Scientist: What surface of the target does the binder cover?

Colleague: The target is a bacterial MaoC-like domain-containing protein, and the binder covers a helical face and the exposed edge of a neighboring strand. One binder strand pairs with that edge, while the binder's two helices lie against the helical face. Structures and binding outcomes here are all model predictions, so experiments might show something different.

Scientist: The target sequence is: MVWSSQCSAARPSSTRRETTMPLTYDSFKEGDALPELKKAPGVTQLVKYAAGGGDFNPLHHDFAFPQSKALGSIIIHGRFKYAALGELVSNWLDHGGRIKKLSCQYRGMDLPDNEMTLGGTVKRKWEEGGERLAELELYVNNAKGKNTTPGSAIISLEA

The starting design, a 63-residue minibinder, is: GLEDLSPEEKVAKIKELEELMRKEGDFKPPPSPDASEGSMSLYINSPKVQEYFKQMMYLVLNQ

Structure prediction before any mutation:
């Protein structure tokens, strides 16, 4: 019995989503899904971001603010969600290419300490001007599975 | 480097990077970071803009 699969795996604590091989143009097809990325930043993280002098909108730090009281919470910064979509795509690329465009729309609010699930699919692939390109459709789903932040990216593959 | 910045310095650097990306590239931050109808878009059209974008992502994600 090769259960001594303890040999198989001095897995560092990260364990679940290690992609160590650069993405290549021929390694994926239209319709393929990106590996999902999960984030649940806490209230402390949001407050640190606001306290650094960058964003004084009370929706990000003041539970007594009228809109926050109506929601029963403060909300995650749009910039954080945009950066996390960049991380999602960069993780998938794994140094196999670069992002040429990244965009998103803030259609819904996400709450601290609630899990956001980021993902996407390959909308199309094409070659143009010597470049190997793909367009991705992206999402940030809240804990109830609603897409709060539709996005897109255009990537270029090295190989 | 970036890991040595205080929280206040990190936020100031993010603002600096966004301004550099606006000047050097085609960066359109949302009208308000908290706006439910806002958007954010960046065309990464040069090695400079790519470097600014990577630094900004690092700082935003590692608060």
């Amino acid at each position: 019995m090769v259960w001594s699969s303890q040999c198989s795996a001095a897995r560092p604590s990260s364990t679940r989503r290690e992609t160590t091989m650069p993405l290549t143009y021929d390694s994926f097809k239209e319709g393929d899904a990106l590996p999902e990325l999960k984030k649940a930043p806490g209230v402390t993280q949001l407050v640190k971001y606001a306290a650094g002098g960058g964003d004084f909108n009370p929706l990000h730090h003041d539970f007594a603010f009228p809109q926050s009281k109506a929601l029963g919470s403060i909300i995650i910064h749009g910039r954080f969600k945009y950066a996390a979509l960049g991380e999602l795509v960069s993780n998938w690329l794994d140094h196999g290419g670069r992002i040429k465009k990244l965009s998103c729309q803030y259609r819904g609010m996400d709450l601290p300490d609630n899990e956001m699930t980021l993902g996407g699919t390959v909308k199309r692939k094409w070659e143009e001007g010597g470049e190997r390109l793909a367009e991705l459709e992206l999402y940030v789903n809240n804990a109830k599975g609603k897409n709060t932040t539709p996005g897109s990216a255009i990537i270029s593959l090295e190989a | 480097g970036l890991e040595d910045l205080s929280p206040e310095e990190k936020v100031a650097k993010i603002k600096e990077l966004e301004e550099l990306m606006r000047k050097e590239g085609d960066f359109k931050p949302p009208p308000s970071p908290d706006a439910s109808e806002g958007s954010m878009s960046l065309y990464i059209n040069s090695p400079k803009v790519q470097e600014y974008f990577k630094q900004m992502m690092y700082l935003v994600l590692n608060q």

What's the likely effect of M to W at position 40, in the binder's strand?

Colleague: Likely a large loss in binding. M40 rests against the target's R79, Y82 and Y106, and its backbone hydrogen bonds to C104. With W, no reliable bound arrangement emerges. The rigid double ring may be too bulky for a space that suits a flexible chain.

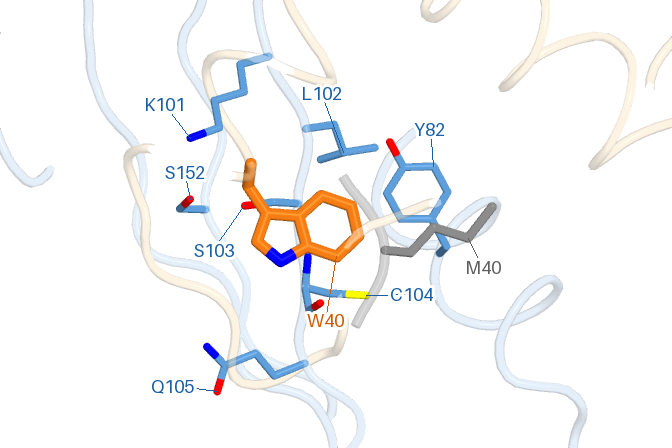
M to W at position 40, overlaid on the earlier design's pose near Y82, C104 and Q105, with the old side chain gray, the new one orange and target residues blue. Dashes in these pictures mark polar contacts in a single prediction; some don't hold up in repeat predictions, and the text doesn't count them.

Scientist: How does M to N at position 56, in the second helix, stack up against the baseline, our best design so far?

Colleague: Behind it, by prediction. M56 has no consistent target contact in this design, yet with N the binder's placement becomes uncertain. Lost contacts don't explain that, though a short polar side chain could support the helix or its packing less well.

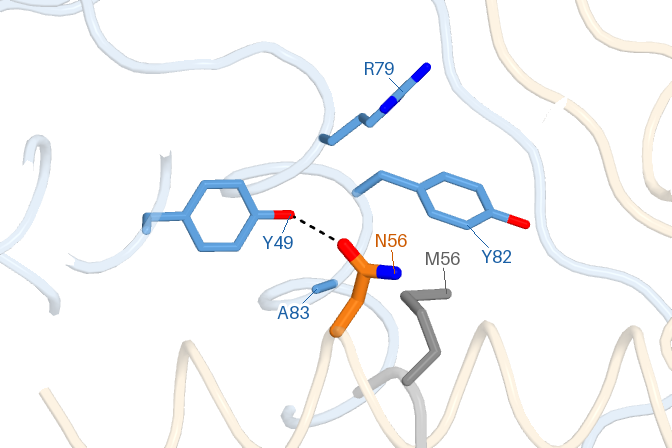
M to N at position 56, with target residues Y49, R79, Y82 and A83.

Scientist: True or false: Q to H at position 50, in the same helix, would cost the binder some binding.

Colleague: False; predicted binding is retained. Q50 leans on the target's R98, whereas H makes no lasting contact, and elsewhere the binder's P33 meets the target's N57. The R98 contact seems dispensable, and the baseline stays.

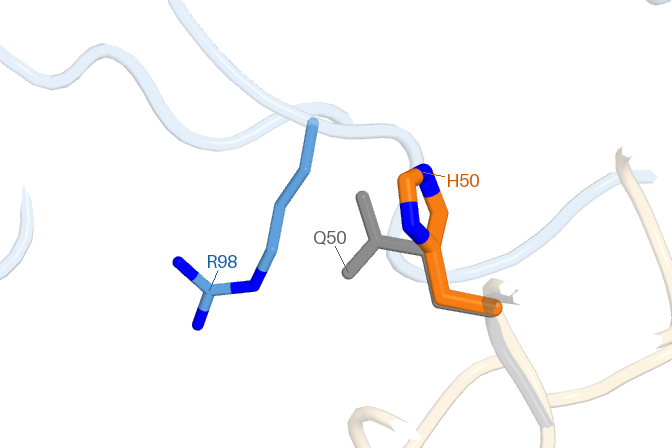
Q to H at position 50, with target residue R98.

Scientist: What's the likely effect of K to Y at position 54, also in that helix?

Colleague: Likely a gain, and this variant becomes the baseline. K54 has no stable contact, and Y only grazes the target's S90. The ring may cover the rim of the interface better than a charged chain, but so light a touch is an incomplete explanation.

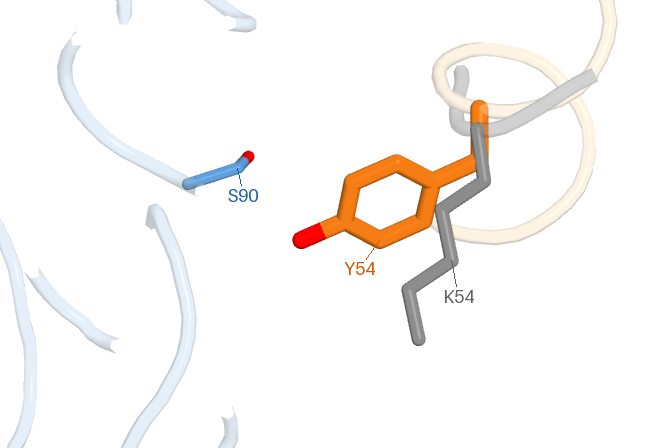
K to Y at position 54, with target residue S90.

Scientist: How does L to D at position 61, near that helix's end, compare with the baseline?

Colleague: Far behind it in predicted binding. L61 nestles among the target's F80, A83, A84 and E87, and the D variant has no dependable docking position. The replacement would put a negative charge on a mostly nonpolar patch, beside the already negative E87, which probably accounts for the loss.

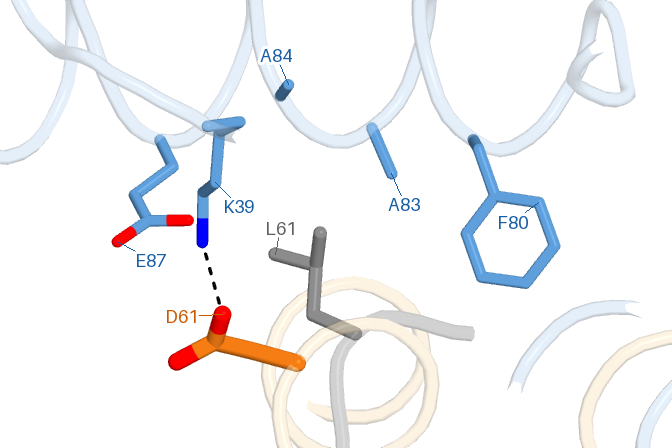
L to D at position 61, with target residues F80, A83, A84 and E87.

Scientist: True or false: Y to D at position 43, in the strand, would weaken binding.

Colleague: False; it's expected to hold. Y43 lies along the target's K101 and hydrogen bonds to it. D keeps the contact and forms a salt bridge, apparently an even trade against this positive residue. The baseline keeps Y.

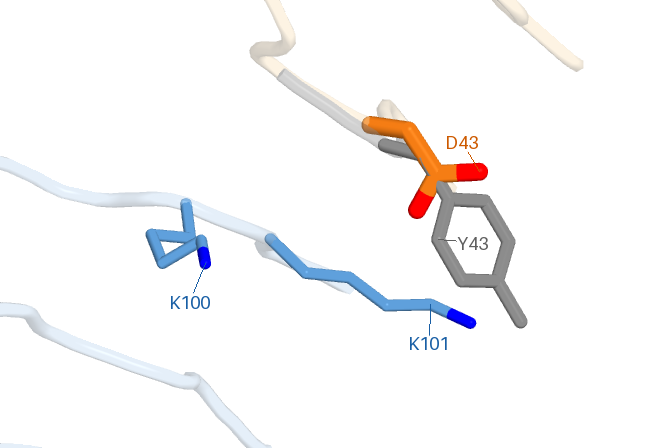
Y to D at position 43, with target residues K100 and K101.

Scientist: What should we expect from P to L at position 30, in the loop before the strand?

Colleague: Likely no real change. P30 sits against the target's Y106, and L gives up that contact, which suggests it contributes little. P stays.

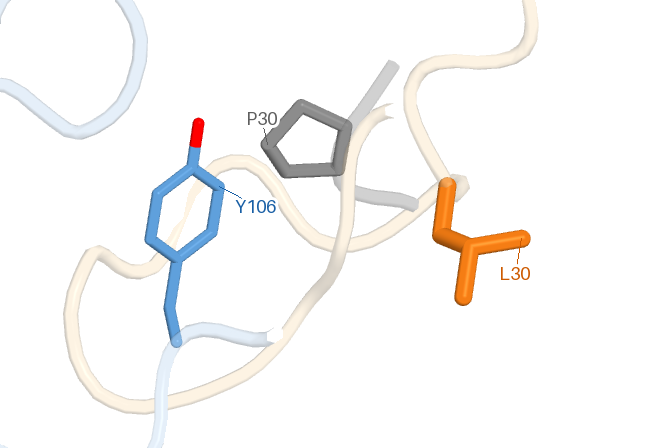
P to L at position 30, with target residue Y106.

Scientist: How does M to I at position 40 stack up?

Colleague: Roughly level in the predictions, so M stays. The isoleucine loses the target's R79 but keeps Y82, Y106 and the backbone bond to C104, while the binder's D34 gains a hydrogen bond to N57. Taken with the W variant, this suggests room for a medium-sized nonpolar side chain.

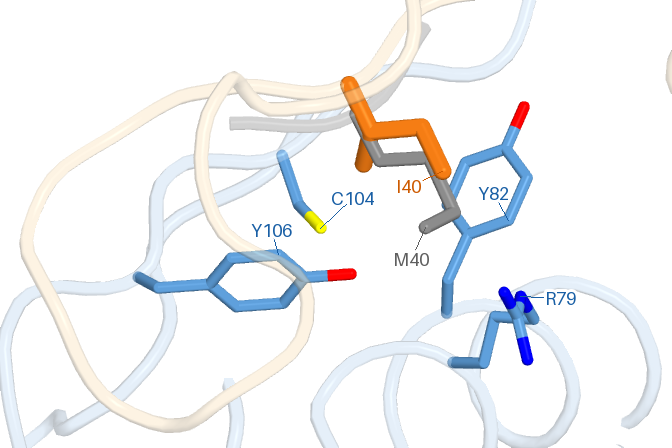
M to I at position 40, with target residues R79, Y82, C104 and Y106.

Scientist: True or false: M to Y at position 56 would cost some binding.

Colleague: False; it's predicted to gain a great deal, and Y56 joins Y54 in the baseline. Going into this replacement, M56 touches the target's Y82. Y instead brushes Y49 and R79, and the binder's F53 gains contact with G86. Those modest changes don't fully explain the size of the gain. Since N falls behind M and Y moves ahead, a large side chain with ample nonpolar surface may help seat the helix.

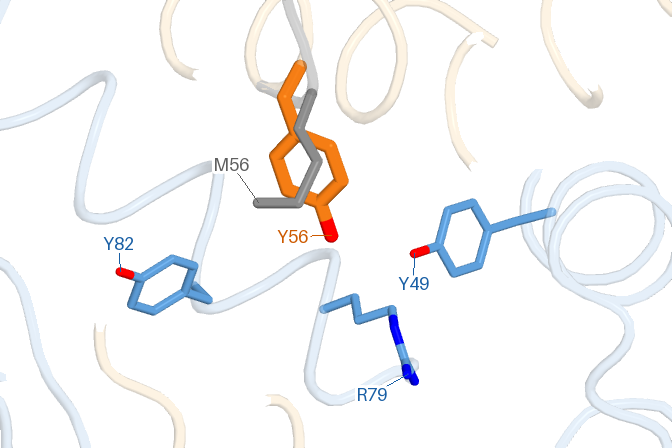
M to Y at position 56, with target residues Y49, R79 and Y82.

Scientist: What's the likely effect of P to H at position 30?

Colleague: Likely little difference, and P stays. H rests on the target's Y106 just as P does. With L faring similarly without that contact, the position looks tolerant.

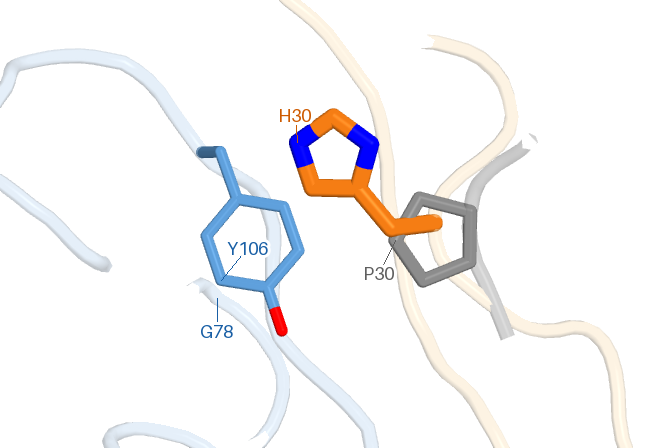
P to H at position 30, with target residues G78 and Y106.

Scientist: Where does P to M at position 29, next door in the loop, stand against the baseline?

Colleague: Ahead of it in predicted binding, so M29 is carried forward. Both side chains only skim the target's R79, but the binder's V60 picks up contact with that arginine. Removing proline's backbone constraint may let the loop and nearby helix settle better, which would make the benefit indirect.

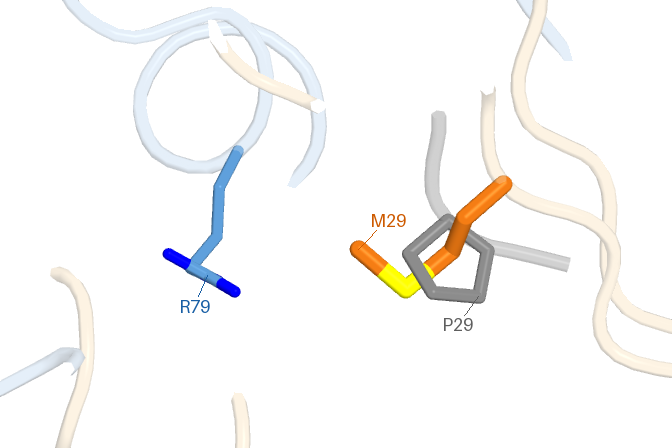
P to M at position 29, with target residue R79.

Scientist: True or false: D to E at position 34, further along the loop, would reduce binding.

Colleague: False; modelled binding is about the same. D34 lightly touches the target's N57 and I75, while the longer E reaches the target's L59. The charge is preserved and one peripheral contact seems as good as another, so D stays.

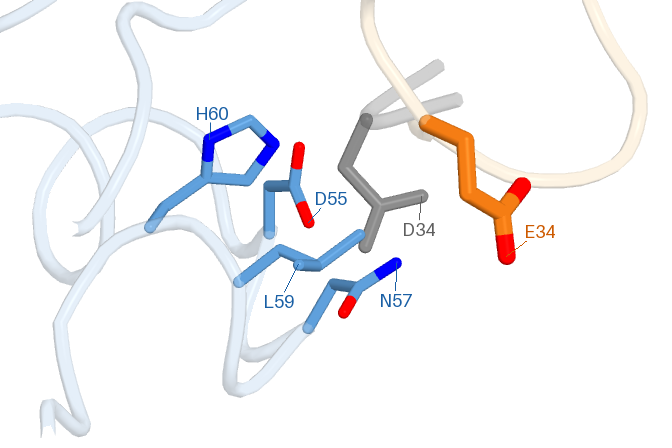
D to E at position 34, with target residues D55, N57, L59 and H60.

Scientist: What's the likely effect of I to F at position 44, just past the strand?

Colleague: Likely no real change. I44 contacts the target's I99 and K100, with backbone hydrogen bonds to R98 and K100. F loses the R98 bond, keeps the rest and extends to K101 and L102. Elsewhere, the binder's K10 meets G52 and its M57 meets E87. The added contacts bring no clear predicted benefit, so I44 stays.

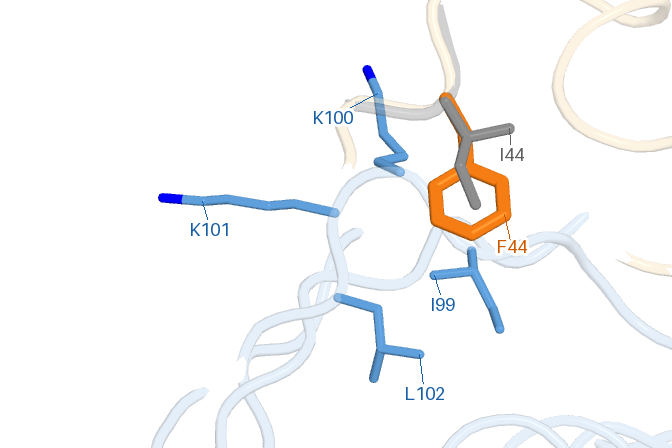
I to F at position 44, with target residues I99, K100, K101 and L102.

Scientist: How does L to D at position 42, in the strand, measure up?

Colleague: It's predicted to fall far behind. L42 uses its backbone to hydrogen bond with the target's Y82 and L102, and with D the binder finds no convincing placement. Aspartate has the same backbone atoms, but it favors strands poorly and would bring a charge near those largely nonpolar residues. Either could disrupt the pairing.

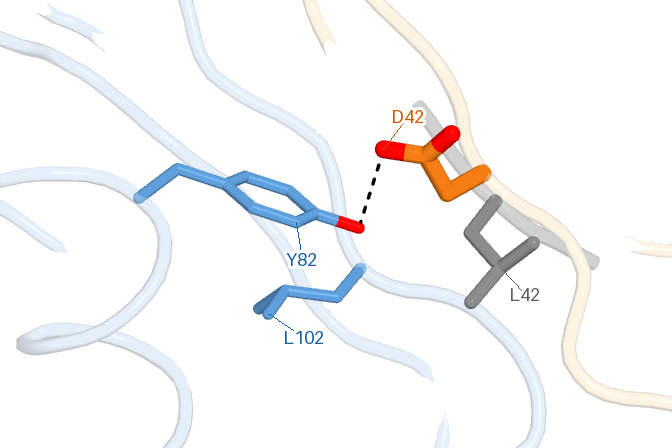
L to D at position 42, with target residues Y82 and L102.

Scientist: True or false: V to S at position 11, in the first helix, would cost some binding.

Colleague: False; binding is expected to be retained. V11 lies over the target's G52 and G54, while the S variant makes a backbone-to-backbone hydrogen bond with G52. Glycines leave the backbone accessible, which may let either small residue fit. V stays.

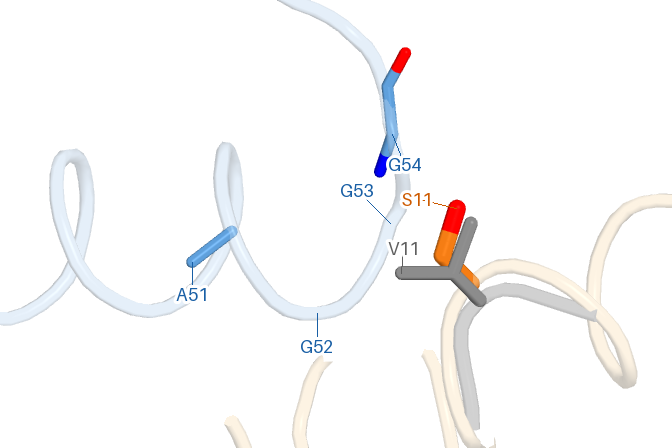
V to S at position 11, with target residues A51, G52, G53 and G54.

Scientist: What's the likely effect of S to F at position 41, in the strand?

Colleague: Likely a large loss, leaving the baseline unchanged. S41 sits against the target's S103. F touches both S103 and K101, and the binder's Y43 loses its hydrogen bond to K101. The ring may crowd that lysine, which both Y and D at position 43 engage through polar interactions.

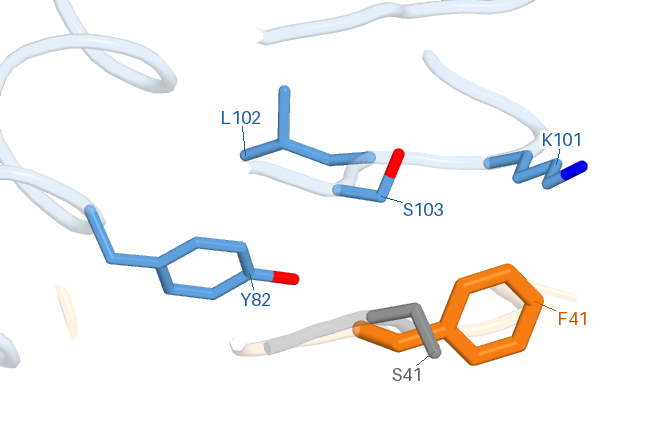
S to F at position 41, with target residues Y82, K101, L102 and S103.

Scientist: Which design comes out best overall?

Colleague: The one combining K to Y at position 54, M to Y at position 56 and P to M at position 29. It's predicted to bind far better than the start, with a confidently modelled interface in which Y56 now hydrogen bonds to the target's R79.

Its sequence is: GLEDLSPEEKVAKIKELEELMRKEGDFKMPPSPDASEGSMSLYINSPKVQEYFYQYMYLVLNQ

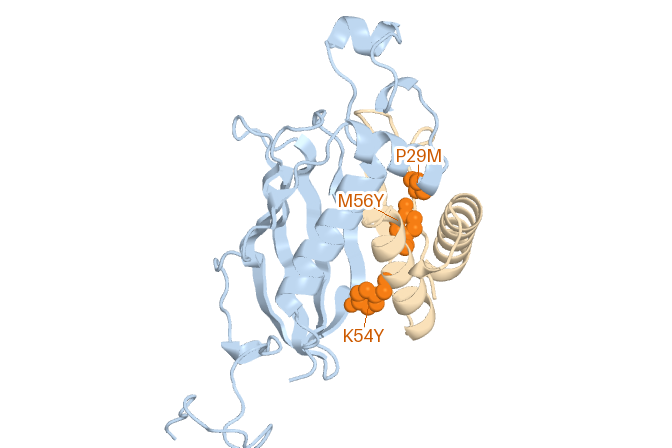
The whole final complex, with the target pale blue, the binder pale orange and the side chains that differ from the start as orange spheres.

Scientist: So what does this target want from a binder?

Colleague: The predictions favor a strand whose backbone, from binder positions 38 to 44, pairs with the target's edge from K100 to Y106. They favor medium-sized nonpolar side chains at 40 and 42, a small one at 41, and a partner for the target's K101 at 43, either Y or D.

On the helical face, they favor L at binder position 61 over the target's F80, A83 and A84, Y at 54 and 56, and M at 29 in the loop. The binder's F53, M57 and V60 add nonpolar contacts and E18 forms a salt bridge with the target's R79, though no variant tests them. Positions 11, 30, 34, 44 and 50 tolerate the replacements tried. The choices to avoid, by these predictions, are W at 40, F at 41, N at 56, and D at 42 or 61.